The target is L-ectoine synthase from Sporosarcina pasteurii: MIVRTIDEIIGTENEVESDTWTSRRLLLEKDGMGFSFHETIIYAGTETHIHYQNHLEAVYCVGGDGEIETVSDGKVYPIQDGTMYALDQHDEHYPRGGKTDMRLICTFNPPLVGTETHDENGVYPLLSKQPVGK

We start from this antibody Fv, with each chain numbered sequentially: VH: QVQLVQSGAEVKKPGSSVKVSCKASGYDFTESAISWVRQAPGQGLEYLGIIVLSSGWTNYNEKFKGRVTITADKSTSTAYMELSSLRSEDTAVYYCARGNVRNSGPSHLLAVWGQGTMVTVSS VL: DVVMTQSPLSLPVTLGQPASISCRSSQSILGRYRVTTYYWFQQRPGQSPRRLIYKISNLASGVPDRFSGSGSGTDFTLKISRVEAEDVGVYYCMQKPGILLTFGQGTKLEIK

Every structure and every effect on binding here is a computed prediction, presumably a reasonable guess, but never a measurement.

Our first step makes three heavy-chain changes: valine 52 to leucine, asparagine 100 to phenylalanine and asparagine 103 to phenylalanine. Heavy Val52 grazes target Thr20, heavy Asn100 hydrogen-bonds to target Glu17 and Asp19, and heavy Asn103 brushes target Val16 and Thr117. Predicted binding is about the same, so we keep the starting design. In a shifted pose, heavy Leu52 rests on target Thr20, and heavy Phe103 lies among target residues including Trp21, Arg25 and Tyr124. Losses may offset this packing, among them the bond from heavy position 100 to target Glu17.

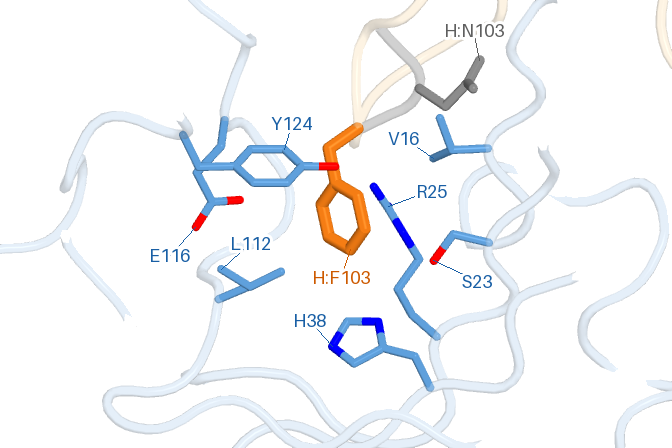
Heavy asparagine 103 to phenylalanine, with the old binder laid onto the new pose, shows the old side chain in gray, the new in orange and target residues, including Arg25 and Tyr124, in blue. Throughout, dashed lines are the polar contacts of just the one model drawn; the discussion ignores those that don't recur across predictions.

Next come heavy aspartate 28 to threonine, serine 32 to histidine and asparagine 103 to isoleucine. Only the asparagine reaches the target, faintly, at Val16 and Thr117. The prediction is that this design probably binds more weakly, and we leave it. Heavy Ile103 meets target Trp21, Arg25 and Tyr124, but the pose moves and light Arg34 loses its backbone bond to target Arg24. We cannot single out a cause.

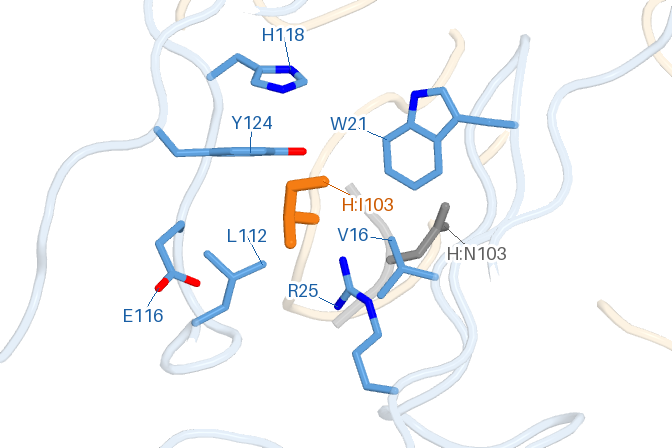
Heavy asparagine 103 to isoleucine appears near target Trp21, Arg25 and Tyr124, with the old binder overlaid on the new pose.

Now take heavy serine 32 to arginine alone, in the first heavy loop, where the serine has no stable contact. This too is predicted, with some doubt, to bind more weakly. The arginine finds no partner, yet the antibody shifts and heavy Trp57 leaves target Thr20, suggesting an indirect effect of the larger side chain. Serine stays.

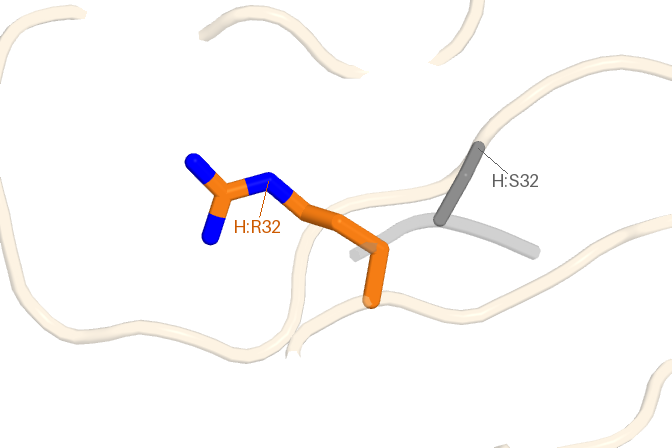
Heavy serine 32 to arginine is shown, with no target residue close enough to draw.

The fourth step combines heavy serine 55 to threonine, heavy asparagine 100 to glycine and light isoleucine 99 to valine. The serine skims target Glu47, the asparagine bonds to target Glu17 and Asp19, and the isoleucine grazes target Asp19 and Tyr43. The combination is predicted to bind more tightly and becomes the best design so far. Heavy Thr55, one methyl group larger, fits against target Glu47, Thr48, His49 and Tyr94. Light Val99 sits on target Tyr43, while heavy Gly100 keeps a backbone bond to target Asp19. Closer packing plausibly helps, but the credit belongs to the set.

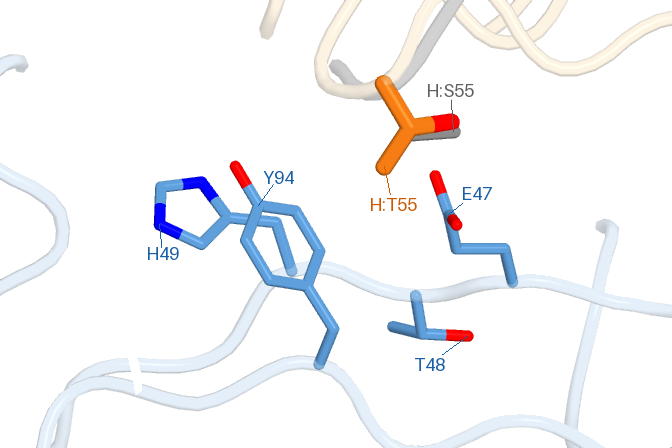
Heavy serine 55 to threonine is shown with target Glu47, Thr48, His49 and Tyr94.

From there we try heavy asparagine 103 to phenylalanine, heavy serine 104 to glycine and light arginine 34 to glycine. The asparagine now hydrogen-bonds to target His118 and the serine to the backbone of target Gly114 and Glu116, while the arginine has no lasting contact. The variant probably binds more weakly, as modelled, and is dropped. Heavy Phe103 lands on target Pro125 and Leu126, the serine's bonds disappear, and heavy Thr55 leaves target His49 and Tyr94. Those losses may outweigh the new packing.

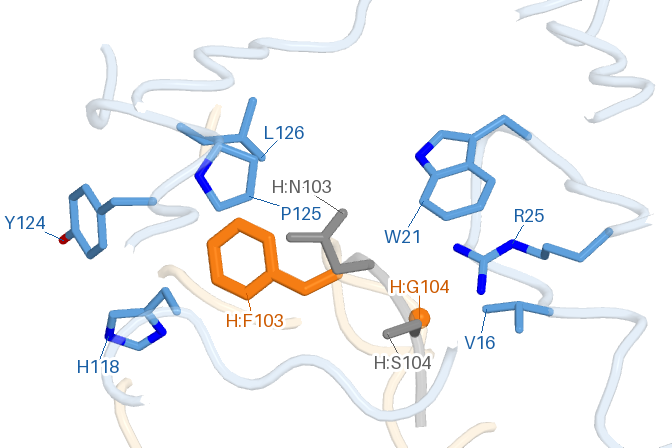
Heavy asparagine 103 to phenylalanine and serine 104 to glycine appear with target Trp21, His118, Pro125 and Leu126.

What about returning heavy glycine 100 to asparagine? The glycine, in the third heavy loop, holds target Asp19 through its backbone. Predicted binding hardly changes, and we keep glycine. Asparagine preserves that bond and adds one to the backbone of target Glu17. So glycine is unlikely to explain the fourth step's gain, and the backbone may matter more here than the side chain.

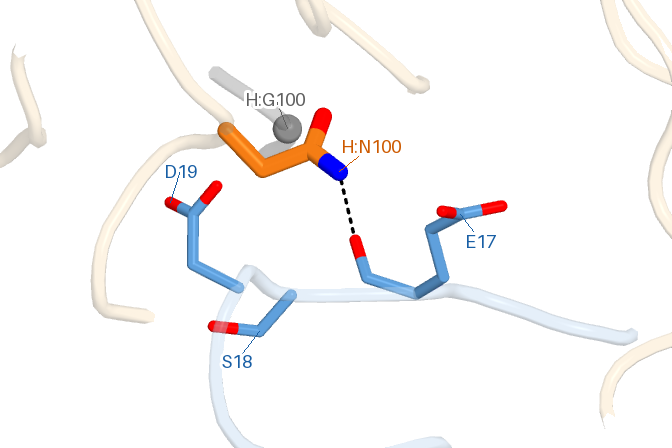
Heavy glycine 100 to asparagine is shown beside target Glu17, Ser18 and Asp19.

The seventh step changes heavy threonine 55 to aspartate, where the second heavy loop lies against target Glu47, Thr48, His49 and Tyr94. This design is predicted to bind far more weakly, so threonine stays. No reliable pose emerges, leaving no contacts to read. A reasonable inference is that aspartate gives up the methyl group's packing and is repelled by target Glu47.

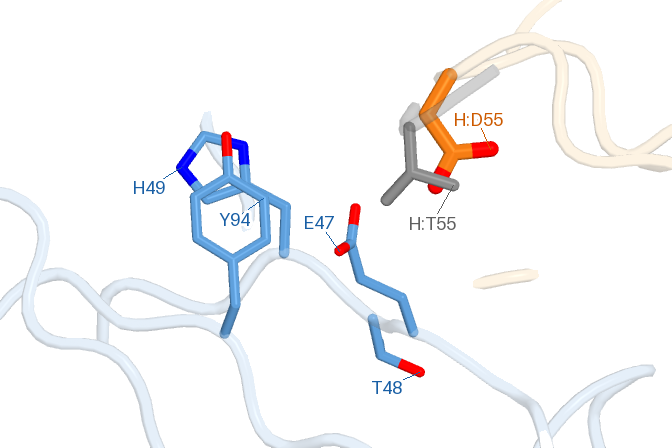
Heavy threonine 55 to aspartate is shown with target Glu47, Thr48, His49 and Tyr94.

Over in the third light loop, we change glycine 98 to arginine. The glycine only just reaches target Asp19 and Tyr43. With arginine, the antibody is predicted to bind more tightly, and this is now the best design so far. The pose adjusts, and light Arg98 lies against target Tyr43 and forms a salt bridge with target Asp101. Its long, positively charged side chain seems well suited to an aromatic ring beside an acid.

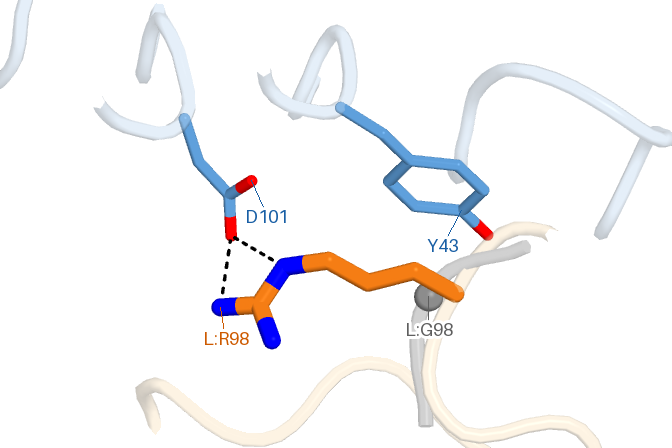
Light glycine 98 to arginine is shown with target Tyr43 and Asp101.

Next door, we return light valine 99 to isoleucine. The valine now makes glancing contact with target Asp19, Tyr43 and Thr46. The result is predicted to bind more weakly, and valine is retained. Isoleucine presses on target Thr46, the pose shifts, and light Arg34 and Lys96 lose hydrogen bonds to target Arg24 and Asp19, respectively. Even one extra carbon may crowd this spot.

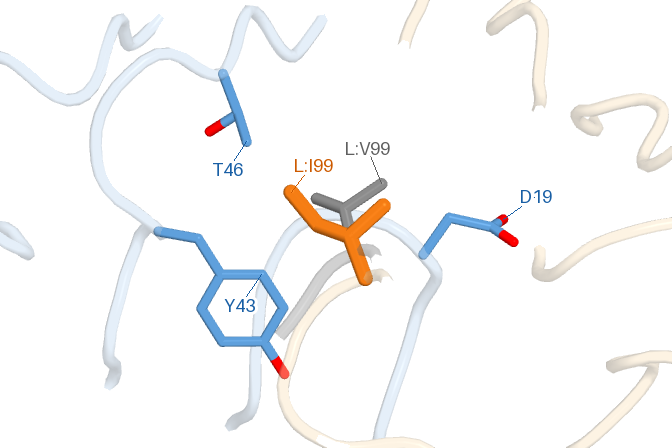
Light valine 99 to isoleucine appears with target Asp19, Tyr43 and Thr46.

The tenth step is light threonine 37 to serine, in the first light loop, where the threonine brushes target Glu17. Computed binding is essentially unchanged, so we keep threonine. Serine does hydrogen-bond to that glutamate, but a new bond may bring little when both partners must give up water to make it.

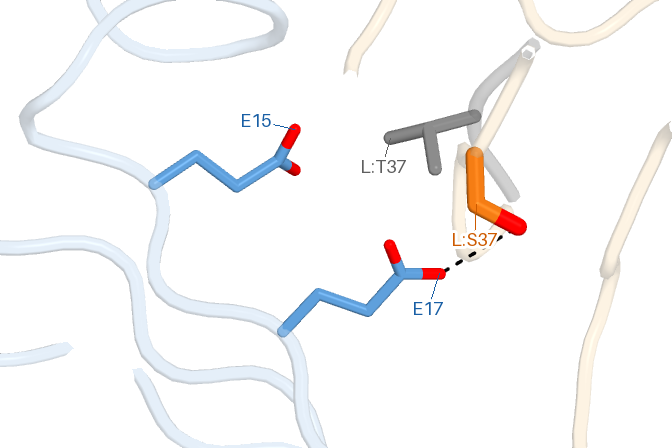
Light threonine 37 to serine is shown near target Glu15 and Glu17.

We now revisit heavy asparagine 103 to phenylalanine and serine 104 to glycine, this time with light glycine 31 to aspartate. The asparagine grazes target Trp21 and Thr117, the serine bonds to target Tyr124, and light Gly31 skims target Ile10. Together they give a design predicted to bind more tightly, and all three changes enter the best design so far. In the shifted pose, heavy Phe103 nestles against target Tyr52 and Tyr124, heavy Gly104 makes little contact, and light Asp31 has no regular partner. The backbones of heavy Val101 and light Tyr33 gain bonds to target Ser18 and Arg24, respectively. Aromatic packing may help, but the same heavy pair brings no gain in the fifth step, so its surroundings appear to matter.

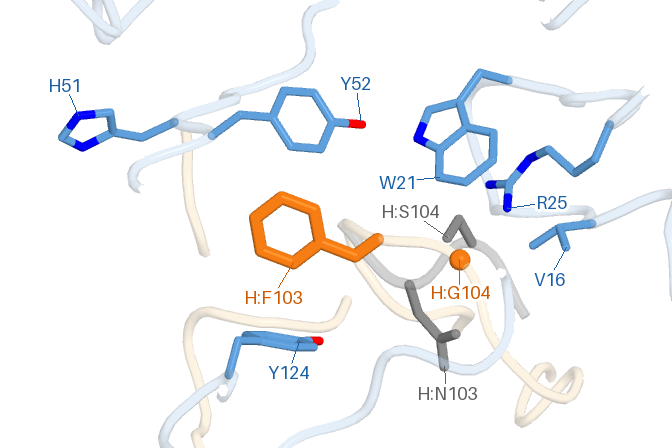
Heavy asparagine 103 to phenylalanine and serine 104 to glycine appear with target Trp21, Tyr52 and Tyr124, with the old binder overlaid on the new pose.

The twelfth step takes heavy aspartate 28 to threonine, serine 54 to aspartate and leucine 109 to glutamate. Heavy Asp28 has no stable contact, the serine rests on target His49, and the leucine on target Asp19. The antibody is now expected to bind much more weakly, and we discard the changes. Heavy Asp54 bonds to target His49, but heavy Glu109 puts a negative charge beside target Asp19, and heavy Thr55 loses most of its packing. Repulsion is a likely contributor, though it is not tested alone.

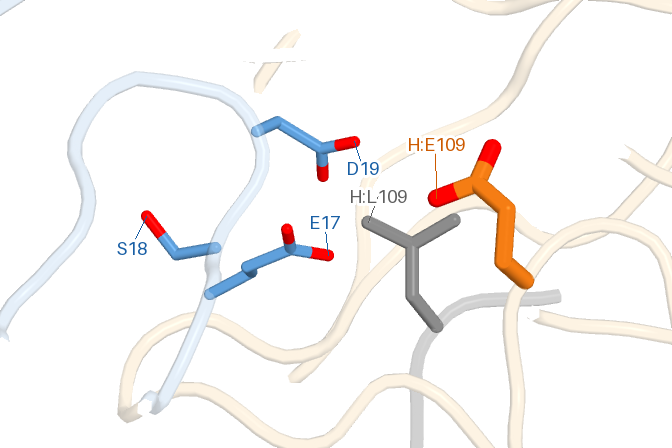
Heavy leucine 109 to glutamate is shown with target Glu17, Ser18 and Asp19.

Next we combine heavy glycine 100 to asparagine, heavy phenylalanine 103 to isoleucine and light arginine 98 to glycine. On the target, the old glycine bonds to Asp19, the phenylalanine touches Tyr52 and Tyr124, and the arginine holds Tyr43 and Asp101. This variant is predicted to bind far more weakly and is set aside. Heavy Asn100 adds hydrogen bonds, and heavy Ile103 trades target Tyr124 for neighbors such as Trp21 and Leu112, but light Gly98 cannot make the salt bridge. Given the eighth step, losing the arginine probably explains part of the drop.

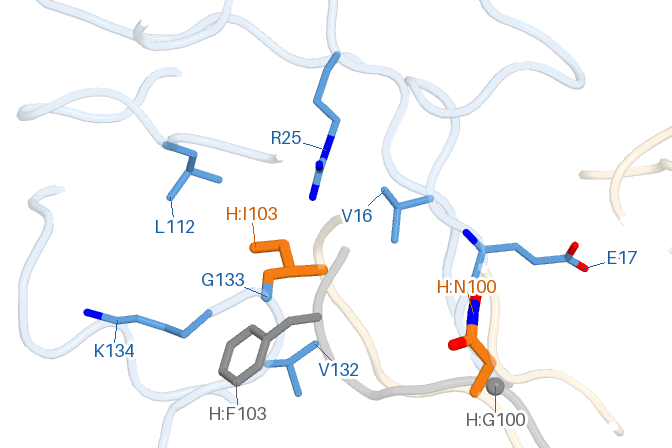
Heavy phenylalanine 103 to isoleucine and glycine 100 to asparagine appear with target Glu17, Arg25, Leu112 and Val132.

Then come heavy aspartate 28 to asparagine, light tyrosine 33 to glutamate and light lysine 96 to alanine. The aspartate has no regular partner, the tyrosine lies on target Ile41, Asp101 and Arg103, and the lysine forms a salt bridge with target Glu17. As computed, the design binds much more weakly, and we keep none of it. There is no trustworthy pose to inspect. Removing a salt bridge and replacing a ring with an acid near target Asp101 could both be costly.

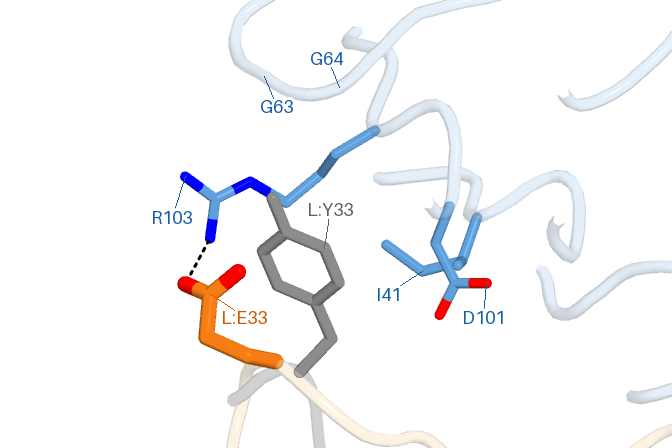
Light tyrosine 33 to glutamate is shown near target Ile41, Asp101 and Arg103.

Back in the second heavy loop, we change serine 54 to asparagine, where the serine touches target His49. This is predicted to bind more weakly, so serine remains. Asparagine adds a bond to that histidine's backbone, but heavy Trp57 loses packing on target Gly45 and Glu47, and heavy Arg102 on target His49. The larger residue seems to gain its bond at its neighbors' expense.

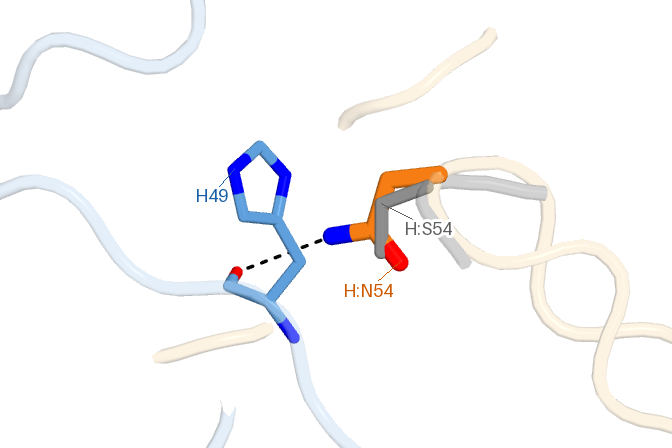
Heavy serine 54 to asparagine is shown beside target His49.

In the third heavy loop, we try proline 106 to tyrosine. The proline sits against target Thr117. The tyrosine version is predicted to bind more weakly, and proline stays. The new ring meets target Glu17, the pose moves, and heavy Phe103 leaves target Tyr124. Proline's rigidity may help hold this loop in place.

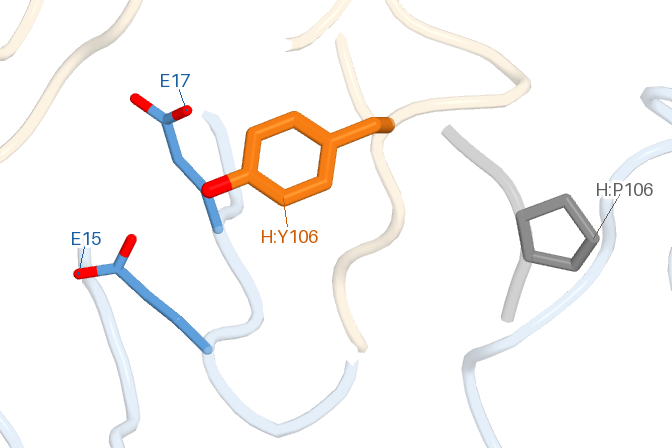
Heavy proline 106 to tyrosine appears near target Glu15 and Glu17, with the old binder overlaid on the new pose.

The best design overall is therefore the one from the eleventh step. It carries heavy Thr55, Gly100, Phe103 and Gly104, with light Asp31, Arg98 and Val99. It is predicted to bind far more tightly than the starting antibody, with moderate confidence in the modelled interface.

Here is its sequence: VH: QVQLVQSGAEVKKPGSSVKVSCKASGYDFTESAISWVRQAPGQGLEYLGIIVLSTGWTNYNEKFKGRVTITADKSTSTAYMELSSLRSEDTAVYYCARGGVRFGGPSHLLAVWGQGTMVTVSS VL: DVVMTQSPLSLPVTLGQPASISCRSSQSILDRYRVTTYYWFQQRPGQSPRRLIYKISNLASGVPDRFSGSGSGTDFTLKISRVEAEDVGVYYCMQKPRVLLTFGQGTKLEIK

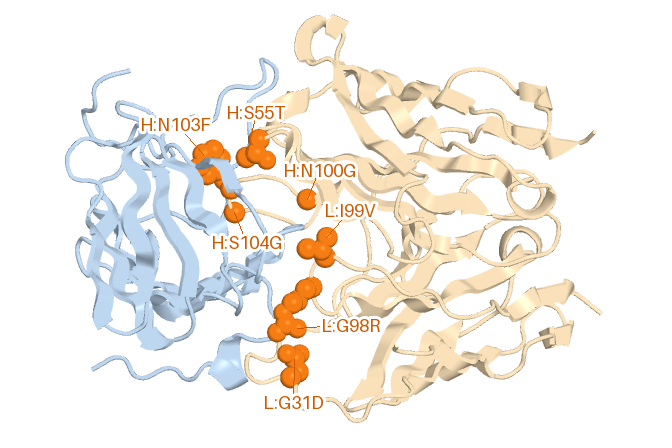
The whole complex shows the target in pale blue and the binder in pale orange, with side chains that differ from the start as orange spheres.

So what does this target want? The predictions favor positive side chains facing its acids, with light Arg98 at target Asp101, light Lys96 at target Glu17 and light Arg34 at target Asp7, though only the first is tested alone. They favor compact residues where the fit seems close: serine at heavy 54, threonine at heavy 55 and valine at light 99. Aromatic rings supply packing, with heavy Trp57 along target Gly45 to Glu47, light Tyr33 on target Ile41 and, in a suitable setting, heavy Phe103 against target Tyr52 and Tyr124. Heavy position 100 holds target Asp19 through its backbone, and either glycine or asparagine serves.

The predictions argue against new acids near target Glu47 and, less directly, near Asp19 and Asp101. They also discourage replacing heavy Pro106 with tyrosine, and probably adding bulk at heavy position 32. Above all, they favor new contacts that leave the useful neighboring ones in place.